# Reshaping a nanobody against a DUF2147 protein

Our target is a DUF2147 domain-containing protein from Alphaproteobacteria.

Target sequence: MILRAFRSACAALCLALGAISAAQAAEPTGTWLTQNGDAHIRIAKCGTGMCGTIVWLRDPVDPTTGEAPIDMRNPDPSKRGRKVMGLRIFAMTPDNNGAYSGPIYSTDDGNTYPAKITLRPDEYLEIQGCSGSVCGKELWRKVE

Starting nanobody, numbered sequentially: EVQLVESGGGLVQAGGSLRLSCVASGISLLFSRLAWYRQPPGNERDWVATISSFFIKYADSVKGRFTVSRDNAKNTLYLQMNSLEPEDTATYYCWDNGNKIWGQGTLVTVSS

The two are predicted to dock like this:
Amino acid sequence: MILRAFRSACAALCLALGAISAAQAAEPTGTWLTQNGDAHIRIAKCGTGMCGTIVWLRDPVDPTTGEAPIDMRNPDPSKRGRKVMGLRIFAMTPDNNGAYSGPIYSTDDGNTYPAKITLRPDEYLEIQGCSGSVCGKELWRKVE
Amino acid sequence: EVQLVESGGGLVQAGGSLRLSCVASGISLLFSRLAWYRQPPGNERDWVATISSFFIKYADSVKGRFTVSRDNAKNTLYLQMNSLEPEDTATYYCWDNGNKIWGQGTLVTVSS
């Protein structure tokens, strides 16, 4: 009874747009389709940050080898046999701007690059990655 | 200004080699699926090779002779072409699938 009256009074004064559960920012968790459609990345909490893992590949067979893709361009030879499926590609931490920042691993060359993920109001996930001073952006779409 | 600029084309004798470059400006190639296409004189544009984070794929006509690679630090895509044949004569284009952009093209002429 009392909670309904209190919520109604607040909504009336603040145009209902002020109904705020601002205690928690929207989080980028879930499964996301990369912009190219090549992979799904599962993002889940890991400690105080967010970890991204490859959980689906559009092309699950490497056309050169006839086998599942492996991390063949990793600079560490002992890691080249690990499968791309299930590979953790980032573990990012919150930044001061409501986004998550940290290095992202690229299977292109086995290197990491500074990156930032930001959940947009339209529910796309924006990924910005940089190589030196040149930055690129992608939009990842939620799967389901 | 966003663009891709190919270079390295020219006249070469059959059996020779060329290395093409595609340099991006105003955009990053970092997360892009990239490809080379070619357009023989009087013909349609044909796919040559694709490089993504997870695989490299070639058209059957160029397997074993051509090698695609990328240098993310230089924002550049490469095509190494060996054992060139007159049938490889074409204008070569790079394609950035992530940003949906074509390059201007570079002409390769292979003489017999």

Every structure and effect here comes from prediction, with nothing measured.

## 1. L30P+S53N+I56Y

In the starting nanobody, L30 of CDR1 rests against target Y113 and G129. In CDR2, S53 hydrogen-bonds to target R73, T107 and D108, while I56 only grazes the surface.

This mutant is predicted to bind far more weakly, and we discard it. No reliable pose emerges, though proline may distort CDR1 besides removing the leucine.

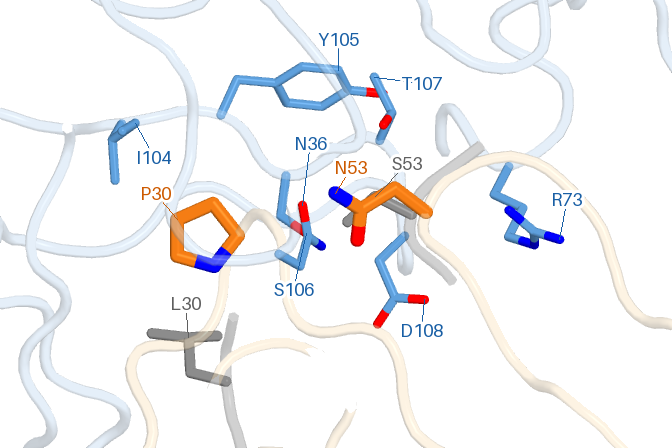
S53N and L30P with target residues including R73, T107 and D108; old side chains are gray, new ones orange and target residues blue. The close-ups each come from a single predicted structure, whose polar contacts are dashed; some don't hold up in repeat predictions, and the text doesn't count them.

## 2. I56R+G98D

Binder I56 skims target P63, T64 and R73, and G98 in CDR3 brushes target Q35.

The pair is predicted to boost binding and becomes the parent sequence. R56 forms a salt bridge with target D108, which plausibly outweighs two new like-charge encounters: R56 with target R73, and D98 with target E138.

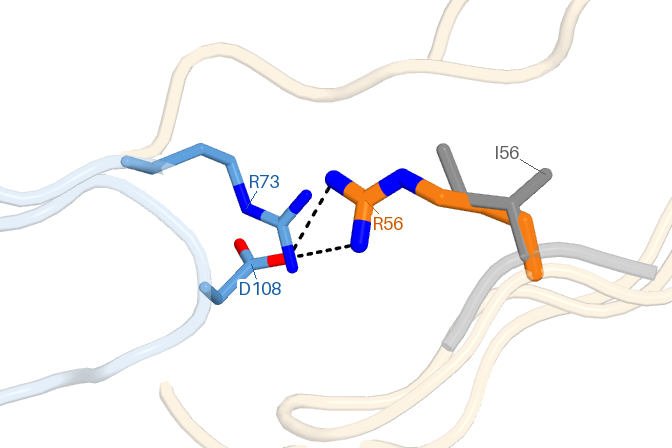
I56R with target R73 and D108.

## 3. S28P+R33E

Both positions lie in CDR1. S28 touches target C135. R33 hydrogen-bonds to the target's N36 backbone and pairs with its D38, but also approaches its positive R58.

The mutant ranks worse, so the parent sequence stays. P28 reaches target V134, C135 and G136, and E33 pairs with target R58. However, binder L30 loses target G129, so perhaps proline shifts the loop.

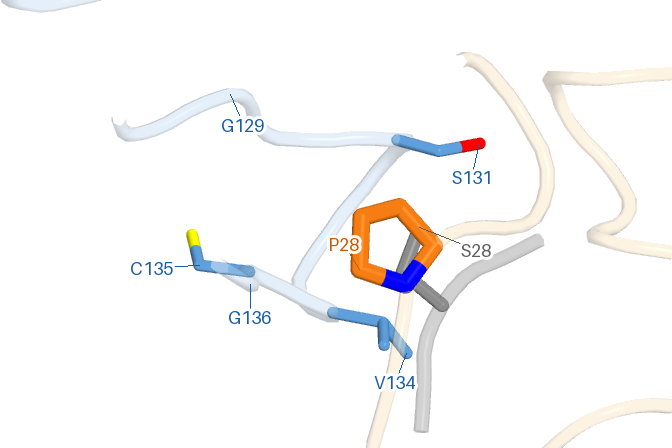
S28P with target V134, C135 and G136.

## 4. S53T+F54M

Binder S53 makes a backbone hydrogen bond to target T107. Its neighbor F54 nestles among target D38, A39, I54, L57 and V84.

These substitutions are expected to reduce affinity sharply and are dropped. T53 adds hydrogen bonds, but M54 retains only target L57 and V84. A flexible methionine probably fills this largely hydrophobic pocket less well than a broad ring.

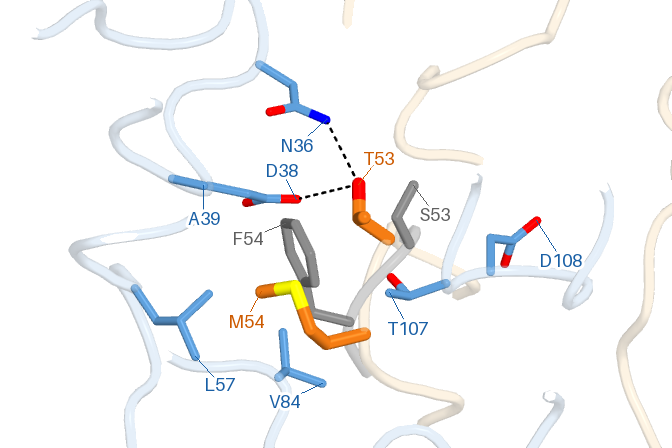
F54M and S53T with target N36, A39, L57, V84 and D108.

## 5. R33E+S52G

Binder R33 sits between the target's attractive D38 and repulsive R58. S52, in CDR2, has only faint contact with target D38 and D108.

The combination is computed to be favorable, giving us a new parent sequence. Neither new residue touches much, yet binder F31 gains target I127, G129 and E138. The loops may be settling differently. Since R33E also appeared in mutant 3, its company evidently matters.

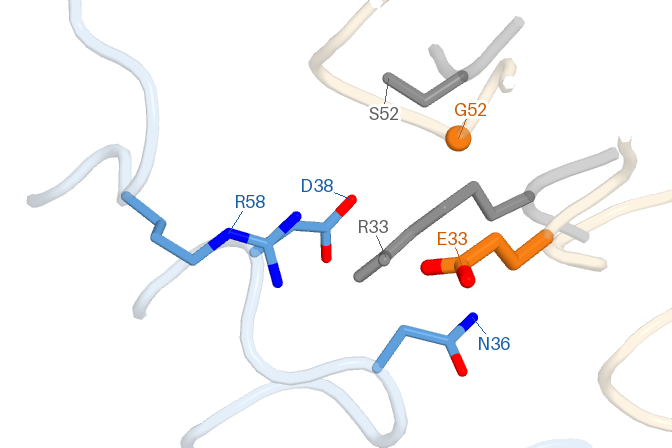
R33E and S52G with target N36, D38 and R58.

## 6. S28L+F31K

In CDR1, S28 lies against target V134 and C135, and F31 covers target I104, I127, G129 and E138.

The mutant is predicted to bind much more weakly, and we set it aside. L28 moves to target G129 and C130, while K31 hardly engages anything. Even with E138 nearby, lysine seems a poor replacement for a ring on this mostly nonpolar patch.

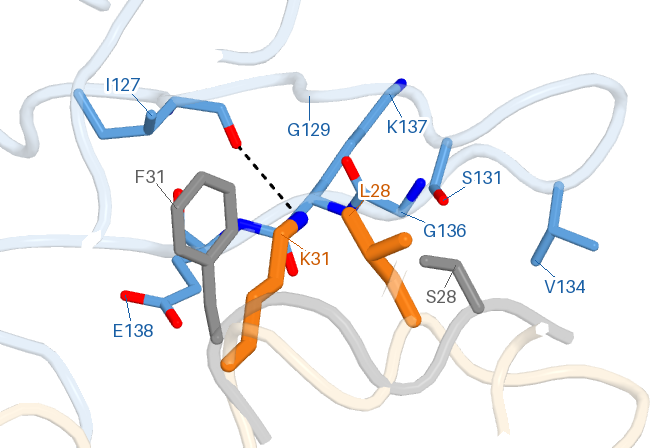
F31K and S28L with target I127, G129, V134 and E138.

## 7. L30V+S53I+F54R

Binder L30 meets target Y113 and G129, S53 bonds to target T107, and F54 occupies the pocket by target A39, I54 and L57.

This mutant ranks far worse and goes no further. Its placement is uncertain, but burying arginine's charge in a hydrophobic pocket would be costly.

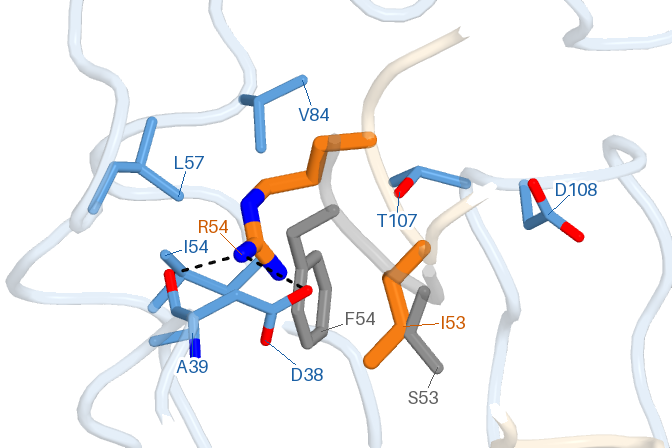
F54R and S53I with target A39, I54, L57 and T107.

## 8. L30R+F55S

Binder L30 leans on target Y113 and G129, while F55 in CDR2 lies across target D38 and D59.

Together the substitutions are predicted to diminish binding greatly, so neither is kept. S55 hydrogen-bonds to target R58. R30 keeps Y113 but loses G129, and binder F31 loses target I127, suggesting that arginine unsettles the hydrophobic patch.

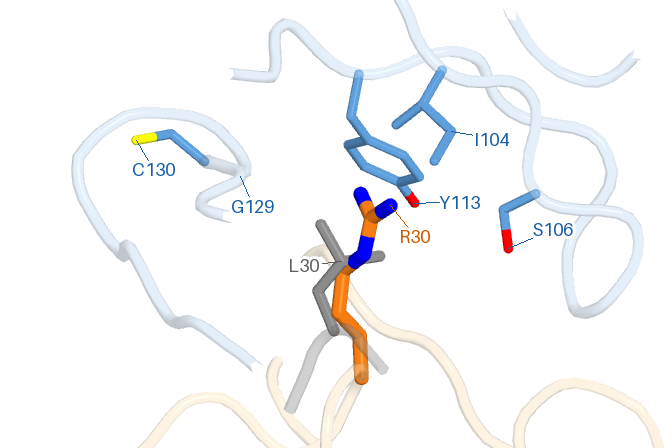
L30R with target I104, Y113 and G129.

## 9. L30A+F55M

We begin again from binder L30 against target Y113 and G129, and F55 against target D38 and D59.

The pair is computed to be strongly unfavorable, leaving the parent sequence unchanged. There is no dependable pose to inspect. Alanine may be too short to do leucine's work, though methionine could share the blame.

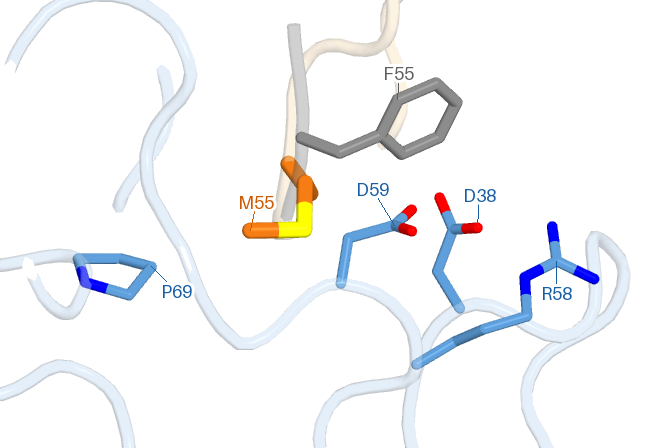
F55M with target D38, R58 and D59.

## 10. L30G+G52P

Binder L30 supplies the contact with target Y113 and G129, whereas G52 merely skirts target D38 and D108.

We reject this mutant, which is expected to reduce affinity severely. Its docking is unresolved. Glycine removes a hydrophobic side chain, and proline restricts the CDR2 backbone; either could matter.

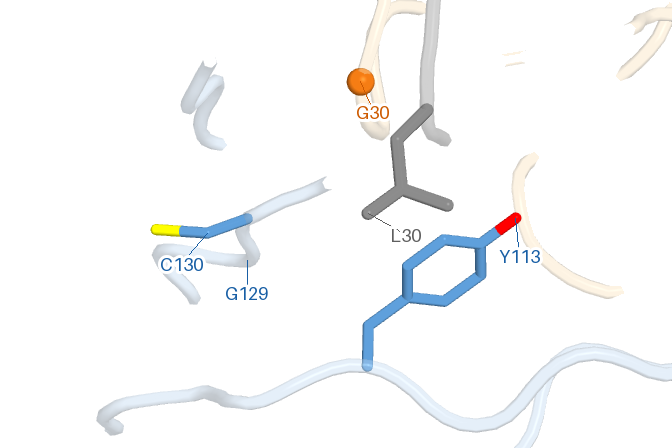
L30G with target Y113, G129 and C130.

## 11. F31W+G52R

Binder F31 spans target I104, I127, G129 and E138, and G52 leaves space near target D38.

The mutant ranks much worse and is dropped. W31 preserves those contacts, and R52 forms salt bridges with target D38 and D59, though close to target R58. Meanwhile, binder F54 loses target D38 and A39. The added bulk may push it partly out of its pocket.

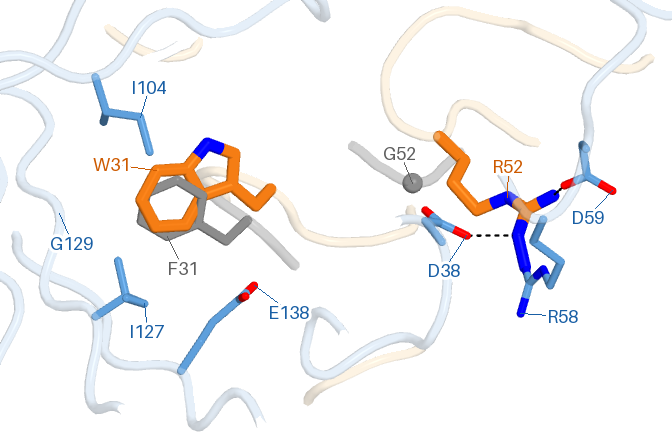
F31W and G52R with target D38, D59, I104 and I127.

## 12. F31N+R56Y+K57Y

Binder F31 sits on the patch around target I127. In CDR2, R56 hydrogen-bonds to the target's D108 backbone, and K57 pairs with its D59.

These substitutions are predicted to diminish binding drastically and are not retained. No trustworthy complex forms. With a hydrophobic ring and two polar partnerships at stake, we cannot single out a cause.

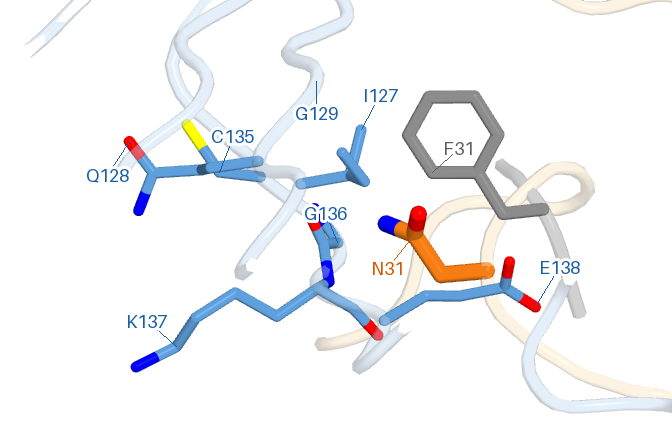
F31N, overlaid on the parent pose, with target I127, G129 and E138.

## 13. L30P+F31S+D98N

Binder L30 and F31 jointly cover target Y113, G129, I104 and I127, while D98 sits near the like-charged target E138.

The result is computed to be highly unfavorable, so the parent sequence stands. The pose is undetermined, but losing both hydrophobic side chains probably outweighs any relief of repulsion.

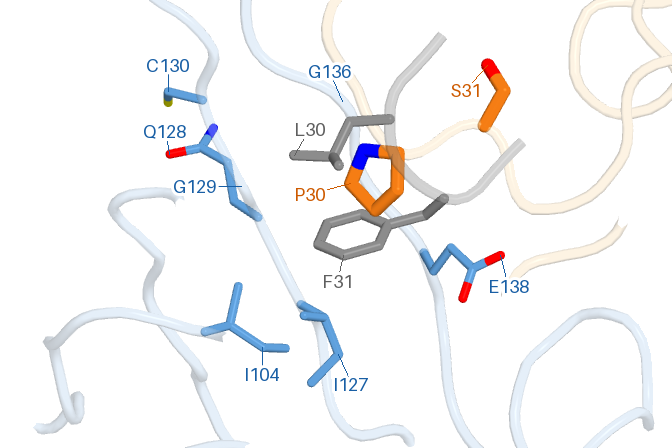
F31S and L30P, overlaid on the parent pose, with target I104, I127 and G129.

## 14. F31L+D98K

Binder F31 reaches target I104, I127, G129 and E138, and D98 places a negative charge beside that same glutamate.

This mutant is predicted to bind far more weakly and is discarded. L31 holds only E138, and K98 finds no salt bridge. Hydrophobicity alone seems insufficient at position 31; shape probably counts too.

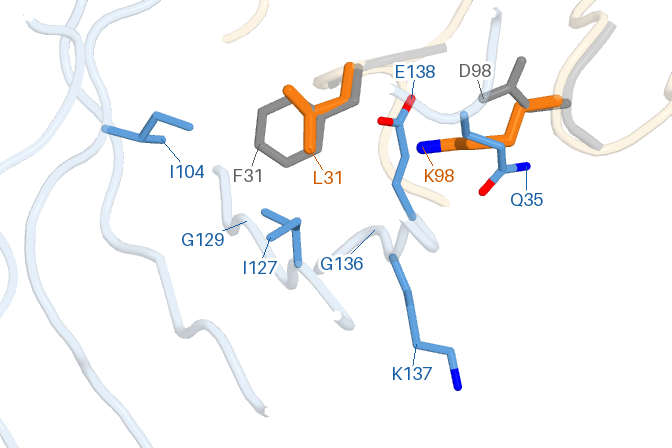
F31L and D98K with target Q35, I104, I127 and E138.

## 15. S28R+F54L

Binder S28 adjoins target V134 and C135. F54 fills its pocket and makes a backbone hydrogen bond to target D38.

The pair ranks far worse, and we keep the parent sequence. Without a credible pose, we can only suspect that leucine underfills the pocket or that arginine is too bulky at position 28.

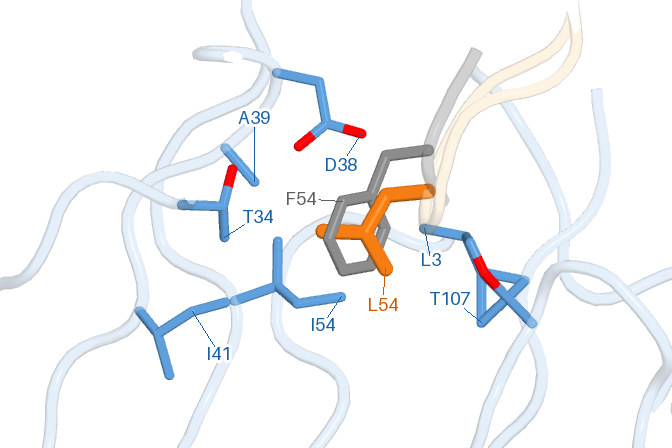
F54L with target D38, A39, I41 and I54.

## 16. S28A+F55S+K57N

Binder S28 touches target V134 and C135, and F55 lies over target D38 and D59. K57 pairs with target D59 but is near target R58.

These substitutions are expected to enhance affinity, and the mutant becomes the parent sequence. A28 keeps its contacts, N57 has little contact, and S55 hydrogen-bonds to target D38 and R58. Serine plausibly suits this charged rim, which suggests that L30R was the liability in mutant 8.

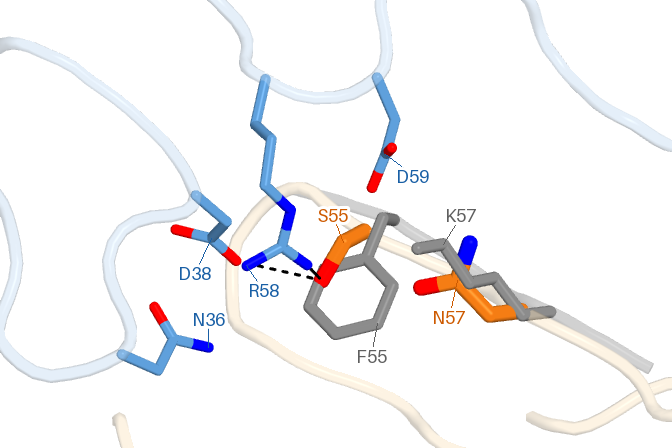
F55S and K57N with target D38, R58 and D59.

## 17. F31L+S55F

Binder F31 still covers target I104, I127, G129 and E138, while S55 bonds to target D38 and R58.

The mutant is predicted to bind more weakly, so both substitutions are dropped. L31 loses I104 and G129, and F55 gives up serine's hydrogen bonds. Either loss could explain the decline.

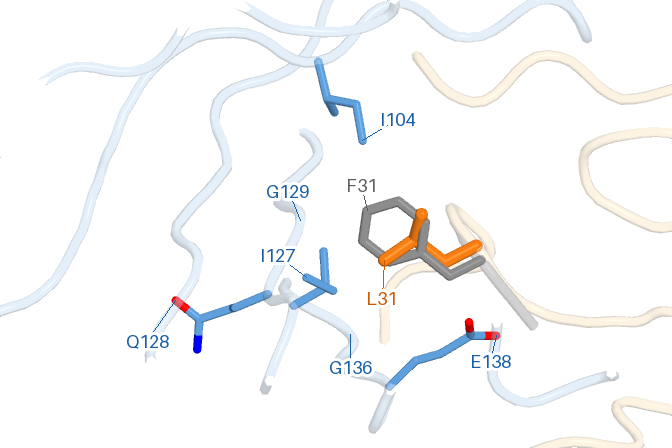
F31L with target I104, I127, G129 and E138.

## What this target wants

The best design is mutant 16, which ranks far better than the start and has a confidently predicted interface. It carries S28A+R33E+S52G+F55S+I56R+K57N+G98D.

Final sequence: EVQLVESGGGLVQAGGSLRLSCVASGIALLFSELAWYRQPPGNERDWVATIGSFSRNYADSVKGRFTVSRDNAKNTLYLQMNSLEPEDTATYYCWDNDNKIWGQGTLVTVSS

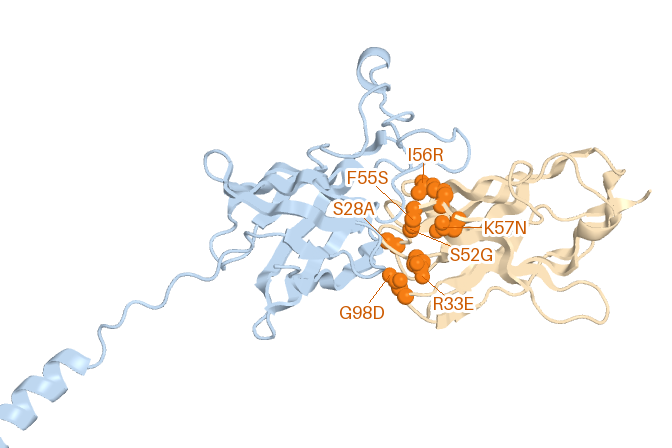
The final complex, with the target pale blue, the binder pale orange and side chains that differ from the start as orange spheres.

The predictions favor two hydrophobic anchors. One is binder L30 and F31, against target Y113, G129, I104 and I127. The other is binder F54, in the pocket of target A39, I54 and L57. Every mutant that replaces any of these three ranks lower, even with similar side chains, although no substitution is tested alone.

Around the anchors, the predictions favor small binder residues: alanine at 28, glycine at 52, and serines at 53 and 55, bonding to target D38. The target's acidic D108 pairs with binder R56 and framework R70, while framework N72 hydrogen-bonds to that same region. Binder E33, N57 and D98 come along in improved mutants, but their own contributions remain unclear.

The predictions argue against shrinking or charging the anchors, putting proline in CDR1, and crowding position 52. New salt bridges do not appear to make up for a dislodged anchor.